A binder for this site on an anti-anti-sigma factor from Amycolatopsis has to satisfy two kinds of chemistry side by side. The target's strands present mostly small or branched nonpolar residues, while a neighboring helix carries glutamates, a histidine and an arginine. Covering the nonpolar surface can be favorable, but burying a charge without a partner is costly.

Target sequence: MTVHPKAAPPGPGRAARVATRIGAGTVTVSVSGRLDQAGDAAVAEHLAEARRLCWGLLTVDLTGCEGLGEAALTAVREAGENAAAEGFRLSVAAGGPGIRAALDALSVRHTPAPATAGTPGVAVRVCVSRDCERRGDTAHPRHSYPFAEPGRPGQRLPSAV

Starting binder: QSIEEEFEIWKKKIKEFFERMKKMYIENGFAKEEDFISDEELDKEIEAQKENFIEKKKEWLKNQ

Co-folded model of the target and the binder:
């Protein structure tokens, strides 16, 4: 009998996704969901690579992220510490209180919403969870370019594309 | 270095990024080869950014 449509099922919320959008001088790394250790390491790799590509604004959009592990948090801190020397600016957006507390503990400044949205570019979007139902969800979204939806919420990433 | 040469360097960095991410994702069981766009499709997407790259790079250099 029940029930609300699995309003209780954040079970699929265990699937994590990372997207990197690479524009001209700008890079946005977006993370959603909950990370296991392998997903945390993958996010750290996305961030390390974003630094190599960026000479303008590097945006880390964590508004859909339930939490980061040690590797990803270290990567965020290192991006902030090296931004000036490497010639880019860092902007971190965080929505949840747990993420905000972790960023505060690292002295990483953050905002409620990402600084760049809908910027044209080349994107990599994949699910970083081994439970990301690729088989039952055969259409693992390929890169969608351009991603021209200004102000688009991060929800589009986990479900629309 | 000309801006055109910088574009080619930027393109190469993007392709290396994609290759490293693809390898890592496949090795960790996150994805399969067919889940990624082809090299030819990636080239088209990067080349479509060339005019925007040149414009943004010129603006960057003017503001230095």
């Amino acid at each position: 009998m029940t029930v609300h449509p699995k309003a209780a099922p954040p079970g699929p919320g265990r699937a994590a996704r990372v997207a990197t959008r690479i524009g001209a001088g700008t890079v946005t790394v977006s993370v959603s969901g909950r990370l296991d250790q392998a997903g945390d390491a993958a996010v750290a790799e996305h961030l390390a690579e974003a630094r190599r590509l960026c000479w303008g604004l590097l945006t880390v959009d964590l508004t859909g992220c339930e939490g980061l592990g040690e590797a990803a948090l270290t990567a965020v801190r290192e991006a902030g510490e090296n931004a000036a020397a490497e010639g880019f600016r860092l902007s971190v957006a965080a929505g949840g209180p747990g993420i905000r507390a972790a960023l505060d503990a690292l002295s990483v400044r953050h905002t409620p919403a990402p600084a760049t949205a809908g910027t044209p570019g080349v994107a990599v979007r994949v699910c970083v969870s081994r439970d990301c139902e690729r088989r039952g969800d055969t259409a693992h979204p390929r890169h969608s370019y351009p991603f021209a939806e200004p102000g688009r919420p991060g929800q589009r990433l986990p479900s629309a594309v | 270095q000309s801006i055109e040469e910088e574009f080619e360097i930027w393109k190469k960095k993007i392709k290396e990024f994609f290759e490293r991410m693809k390898k890592m994702y496949i090795e960790n069981g996150f994805a399969k080869e067919e889940d990624f766009i082809s090299d030819e499709e990636l080239d088209k997407e990067i080349e479509a950014q060339k005019e925007n790259f040149i414009e943004k790079k010129k603006e960057w250099l003017k503001n230095q």

This 64-residue minibinder had two helices joined by a loop. Its first helix laid W10, I14 and F17 against target I22, and M21, M24 and Y25 along the target's helix. Its second helix brought F53, K57 and W60 up to target W55. All structures and binding changes described here came from a prediction model, not from the lab. Each step was compared with the baseline, the best design up to that point.

The first step combined E34->R and D35->I in the binder's loop, and the prediction was essentially unchanged. E34 had formed a backbone hydrogen bond with target R142, which D35 only grazed. Neither new residue kept a steady target contact, and binder K13 also came off target L53. These interactions appeared dispensable, so the starting design remained the baseline.

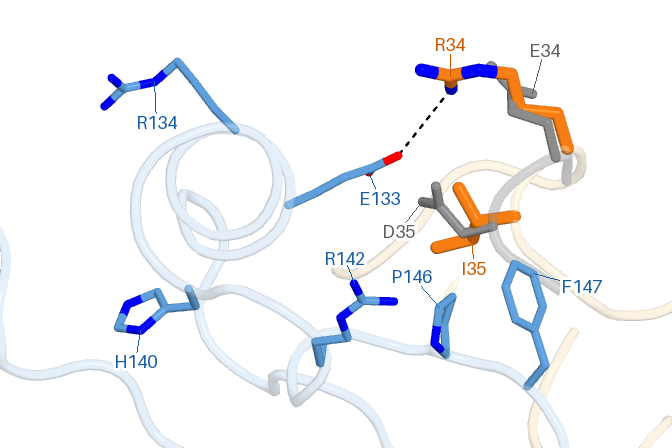
E34->R and D35->I near target R134, H140 and R142, with old side chains in gray, new ones in orange and target residues in blue. Dashes in these pictures mark polar contacts in a single prediction; the text goes by what most predictions agree on, which may be fewer bonds.

F53->Y and W60->Y, both in the second helix, came out level with the baseline in the prediction. Y53 still rested on target A24 but no longer on W55, while Y60 kept the W55 contact. Binder F36 also picked up target H143. Tyrosine preserves a flat aromatic face, which may have been enough here, but the pair offered no reason to keep it.

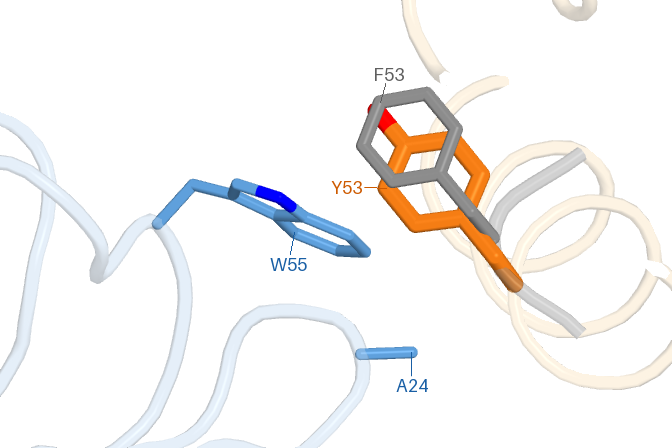
F53->Y beside target A24 and W55.

W10->L, in the first helix, produced a large predicted loss. Leucine still met target I22 and G23, as tryptophan had, and even reached V122, but the binder shifted. New contacts formed elsewhere, while binder F30, Q49 and F53 lost their hold on target V128, G121 and A24, respectively. A mutation can preserve its local contacts and still accompany a poorer overall fit.

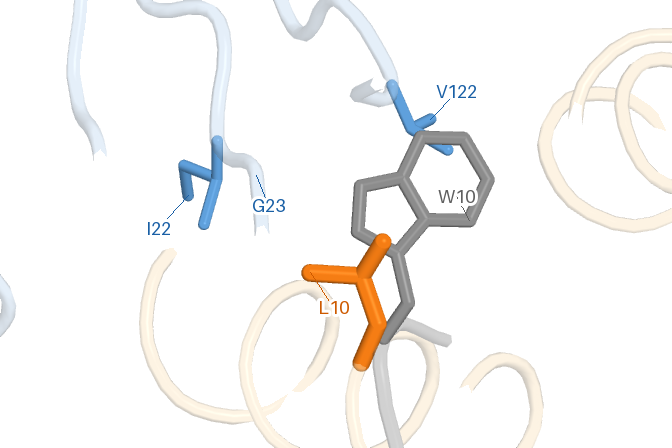
W10->L with target I22, G23 and V122, the old binder superimposed on the new pose.

Shortening a loop side chain with E34->D made no appreciable difference to the modelled interface. The backbone hydrogen bond to target R142 gave way to a glancing contact, although the negative charge remained. As in the first step, that bond seemed to contribute little.

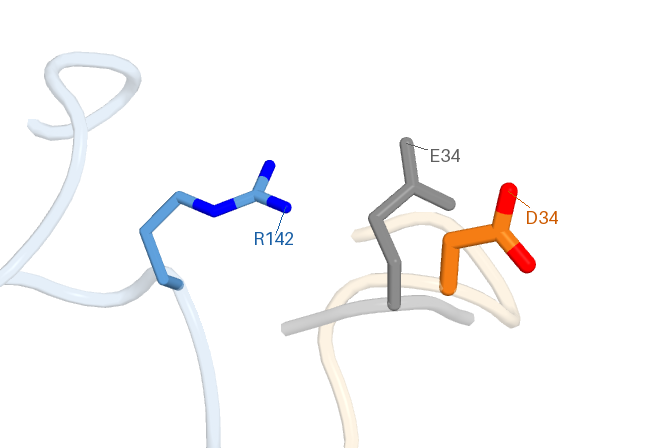
E34->D next to target R142.

With W10->H, predicted binding stayed about the same. The smaller, more polar ring only brushed target I22 and G23, where tryptophan had rested firmly. The contacts do not explain why histidine was tolerated when leucine was not, but the result argued against a simple need for nonpolar bulk. W10 stayed in the baseline.

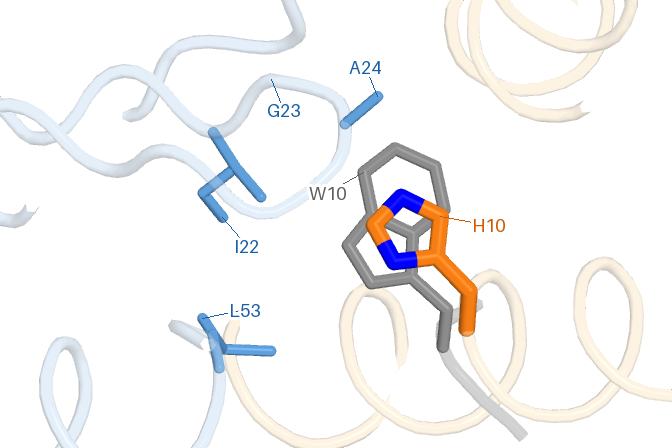
W10->H near target I22, G23, A24 and L53.

The next step paired E41->S with I46->T in the second helix, and the modelled interface neither improved nor deteriorated. E41 had been at the fringe of target R142 and I46 at the fringe of V122, and the smaller replacements made no lasting contact. Binder W10 also let go of target G23, and K13 of L53. Both mutated positions probably lay too far out for trimming them to matter.

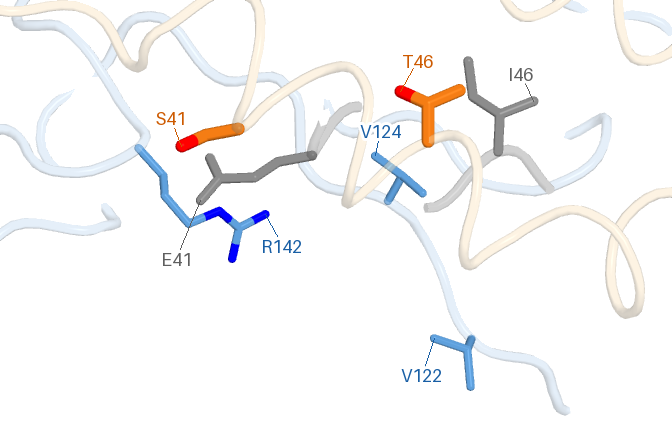
E41->S and I46->T with target V122, V124 and R142.

F18->Y was also neutral in the prediction. This first-helix phenylalanine had made only faint contact with target V124, and tyrosine made none that persisted. The added hydroxyl found no steady partner on the target, and the baseline kept F18.

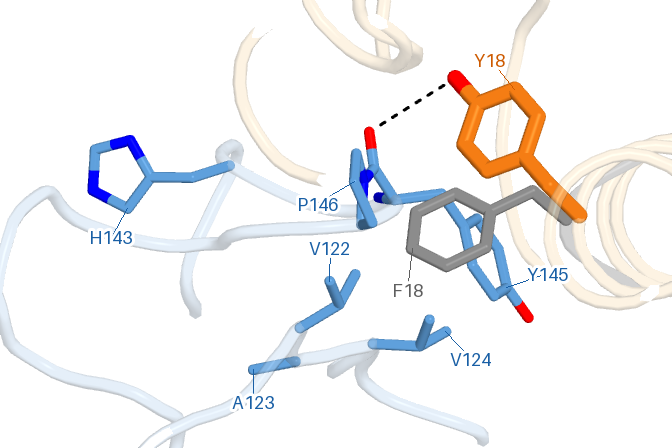
F18->Y near target V122, V124, H143 and Y145.

Together, F17->P and Q49->M came out far behind in the prediction. Binder F17 had spanned target T20, I22, E49, L53 and V124, linking the strands to the helix, whereas proline reached only target E49. In the binder's second helix, M49 added target G23 and V122 to the G121 contact of glutamine. The pose moved, and binder Y25 stopped packing against target H46. Proline was the likelier culprit, since it removes the ring and disrupts helical hydrogen bonding, but this step could not separate the two mutations.

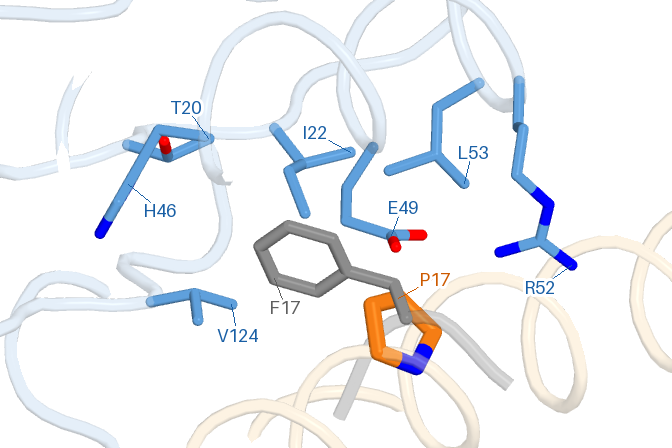
F17->P among target T20, I22, E49, L53 and V124.

W10->F led to a predicted loss. Phenylalanine held on to target I22 but not G23, and binder K13 and Q49 parted from target L53 and G121. With histidine neutral, phenylalanine behind and leucine far behind, neither size nor aromaticity accounted for the series. Tryptophan and histidine share a ring nitrogen that can donate a hydrogen bond, but no such bond to the target was seen, so its relevance remained a guess.

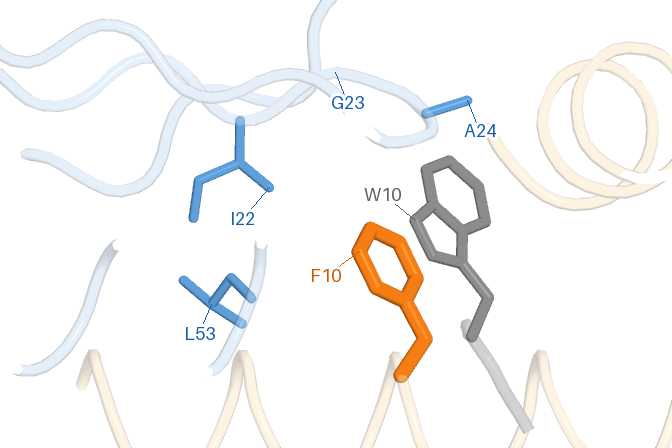
W10->F beside target I22, G23, A24 and L53.

On its own, F17->E was expected to reduce affinity sharply. Glutamate formed a salt bridge with target R52 and still touched L53, but it abandoned T20, I22 and V124 and brought its negative charge close to target E49. The binder shifted, losing the salt bridge from its R20 to target E49 and the packing of its Y25 on target H46. A new ion pair apparently could not pay for uncovered nonpolar surface and repulsion between like charges. Glutamate suits helices well, so this result suggested that the phenyl ring itself mattered.

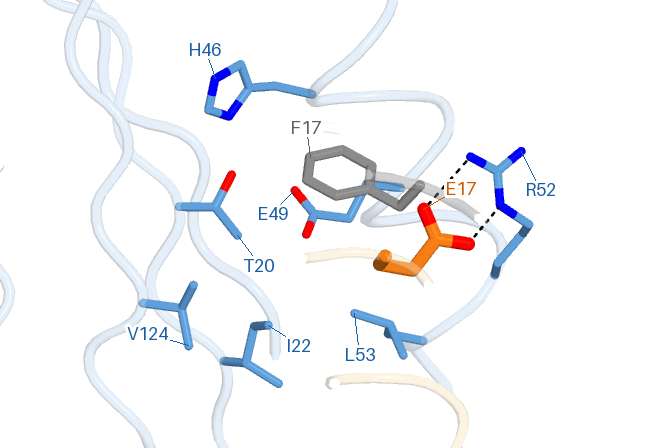
F17->E with target T20, I22, E49, R52, L53 and V124.

When L42->F and E45->K were introduced in the second helix, the modelled interface deteriorated. F42 only skimmed target V122, as leucine had, and binder residue 45 moved from target Y145 to F147 as its charge reversed. Binder K13 and Y25 lost their packing on target L53 and H46. The larger ring gained no evident grip, though the loss could not be assigned to either mutation alone.

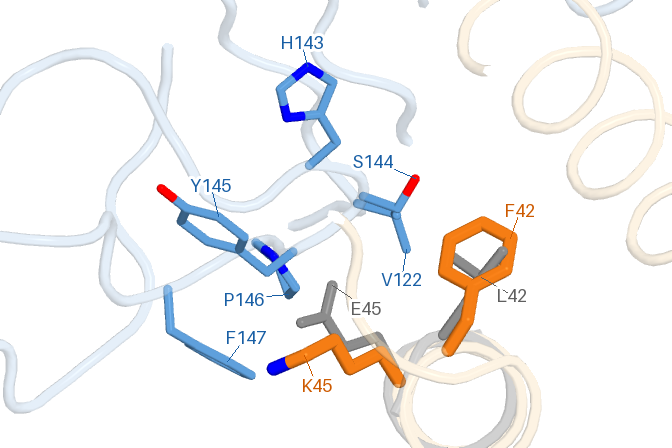
L42->F and E45->K near target V122, Y145 and F147.

K13->D, a charge reversal in the first helix, left the prediction about where it was. Lysine had leaned on target L53, while the shorter aspartate just reached R52 and L53. No salt bridge formed with the arginine, a reminder that nearby opposite charges do not necessarily pair.

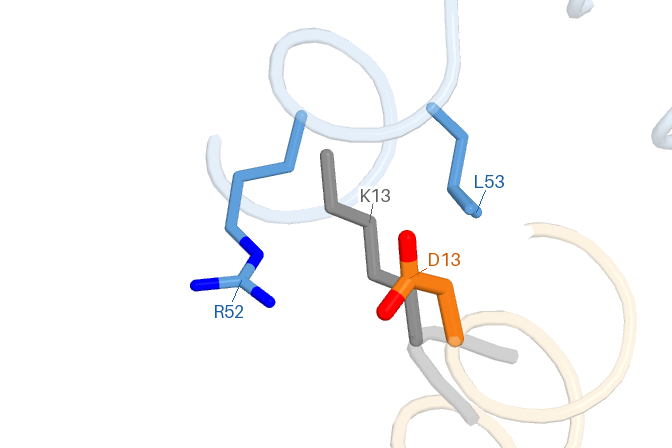
K13->D beside target R52 and L53.

The mutation E34->L brought neither a predicted gain nor a loss. The backbone hydrogen bond to target R142 disappeared, and leucine found no stable contact in its place. Position 34 had now accepted positive, negative and nonpolar side chains, as might be expected of a loop residue at the edge of an interface.

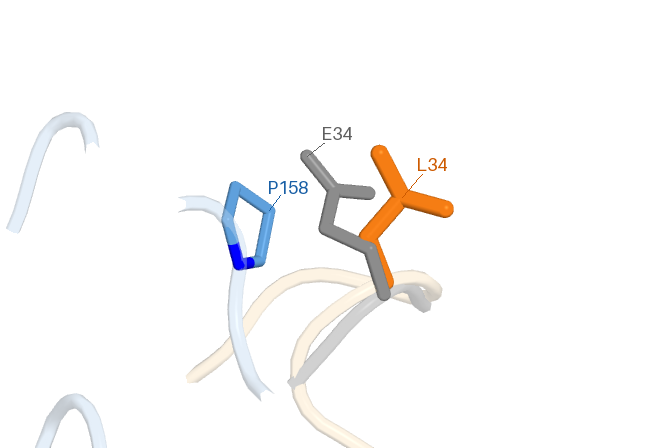
E34->L with target P158, the old binder superimposed on the new pose.

For I46->R, predicted affinity was again similar to that of the baseline. Arginine gave up the marginal contact of isoleucine with target V122 and did not settle on the target. Elsewhere, binder W60 gained target G56 while K13 left L53. A long, flexible side chain can keep its charge in solvent, which may be why it was tolerated.

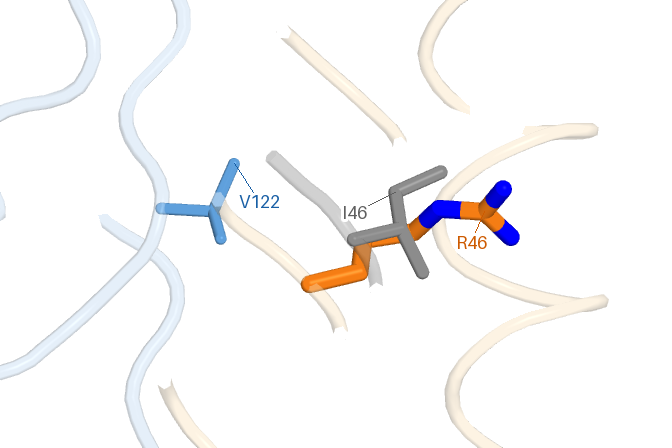
I46->R near target V122.

Combining K13->W with I46->L made the modelled interface deteriorate severely. W13 lay against target L53, as lysine had, and L46 sat more firmly on V122 than isoleucine. These contacts do not explain the loss. A bulky indole might be hard to accommodate at position 13, but neither mutation was tested alone. The starting design was still the baseline.

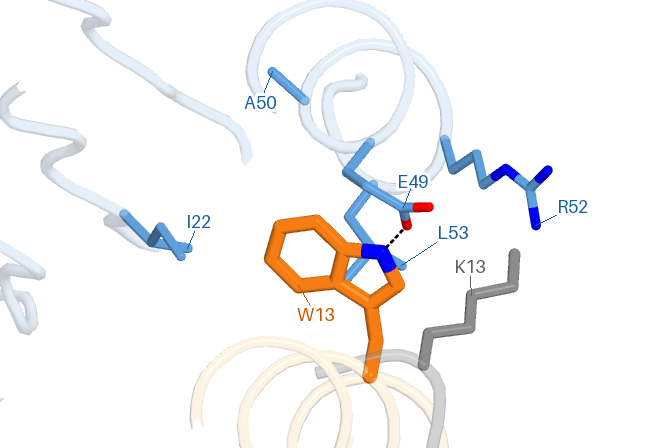
K13->W near target I22, E49, R52 and L53.

Q49->L, in the second helix, gave a predicted gain. Glutamine had rested on target G121, and leucine covered both G121 and P120. Binder N52 joined it on P120 and W10 extended to target A24, although K13 lost L53. Proline and glycine offer a compact surface with no polar side chains, which plausibly suited leucine better than an amide that must shed water to be buried. The earlier methionine at this position had been paired with F17->P and so gave no fair comparison. The design with L49 became the baseline.

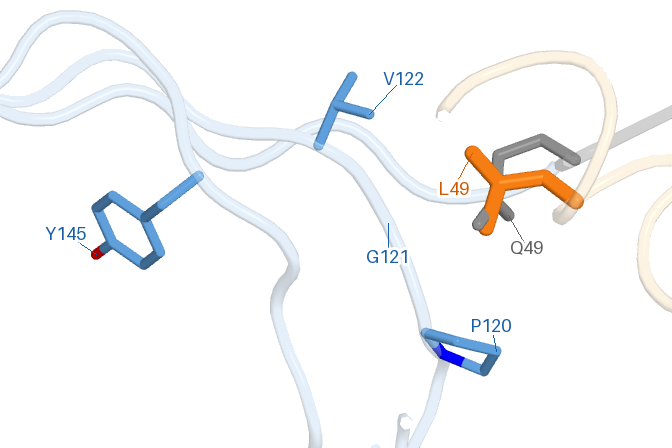
Q49->L with target P120, G121, V122 and Y145.

On that background, the loop mutations F30->I and A31->L came out ahead in the prediction. F30 had lain against target A38 and V128, whereas I30 made only light contact with V126 and C127. Meanwhile position 31 went from an alanine grazing target H143 to a leucine seated on V126. Leucine on valine is a natural nonpolar match, and the smaller residue at 30 may have let the loop settle differently. The gain belonged to the pair, and both mutations joined L49 in the baseline.

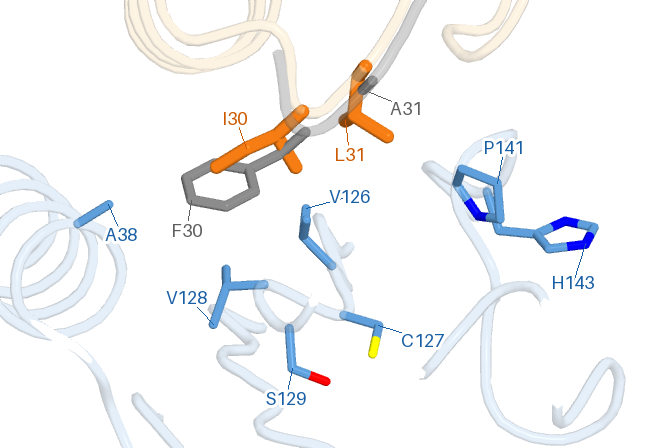
F30->I and A31->L near target A38, V126, C127, V128 and H143.

M21->N in the first helix, together with I30->R in the loop, was expected to reduce affinity. Methionine had stretched along target E45, H46 and E49, while the shorter asparagine lay against V124 and V126. R30 formed a hydrogen bond to the backbone of target S129. The pose shifted, with binder F17 trading target L53 for H46, and F18 losing the packing it had by then acquired on V122 and V124. Placing an amide against valines may have cost more than the new hydrogen bond returned, although the two effects were not separated. Neither mutation was kept.

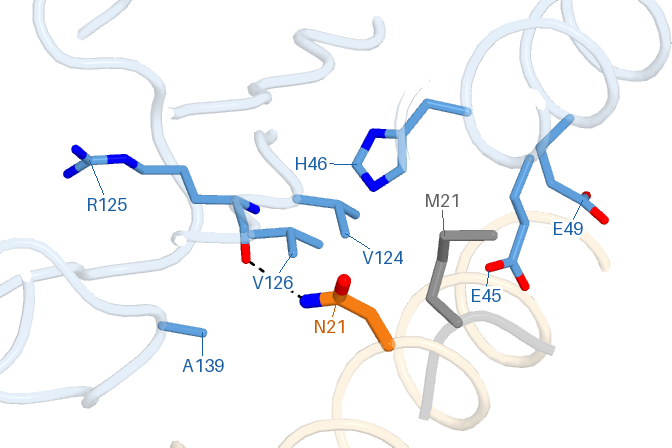
M21->N with target E45, H46, E49, V124 and V126.

The best design therefore carried Q49->L, F30->I and A31->L. It came out far ahead of the start in the prediction, with a confidently modelled interface.

Final binder: QSIEEEFEIWKKKIKEFFERMKKMYIENGILKEEDFISDEELDKEIEALKENFIEKKKEWLKNQ

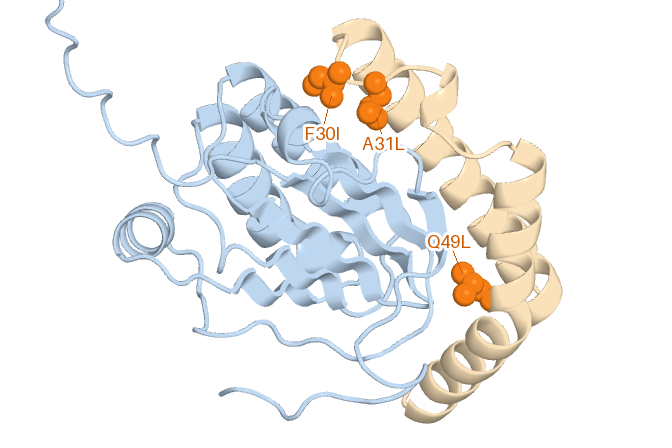
The whole final complex, with the target in pale blue, the binder in pale orange and side chains that differ from the start as orange spheres.

For this target, the predictions favor a nonpolar core built around phenylalanine at binder position 17, bridging target T20, I22, L53 and V124. Tryptophan suits position 10, over target I22, G23 and A24, and histidine was the only replacement tested there that held level. The predicted gains came from extending nonpolar coverage, with leucine at 49 on target P120 and G121, and leucine at 31 on target V126 in combination with isoleucine at 30.

Around that core, the best model placed binder F18 on target V122 and V124, ran M21 and M24 along the target's helix, and set F53 and W60 against target W55. Its polar links were a salt bridge from binder R20 to target E49 and a hydrogen bond from binder Y25 to target H46, though neither binder residue was mutated to test its worth. Positions 34, 35 and 41 appeared permissive, and 46 accepted threonine or arginine.

The predictions argue against replacing the ring at 17, particularly with an acid beside target E49, and against leucine or phenylalanine at 10. They also disfavor K13->W with I46->L, L42->F with E45->K, and M21->N with I30->R, each judged only as a pair. Above all, they favor adding nonpolar contact while preserving the pose, since every step that shifted the binder ended in a predicted loss, even when a new salt bridge or hydrogen bond appeared.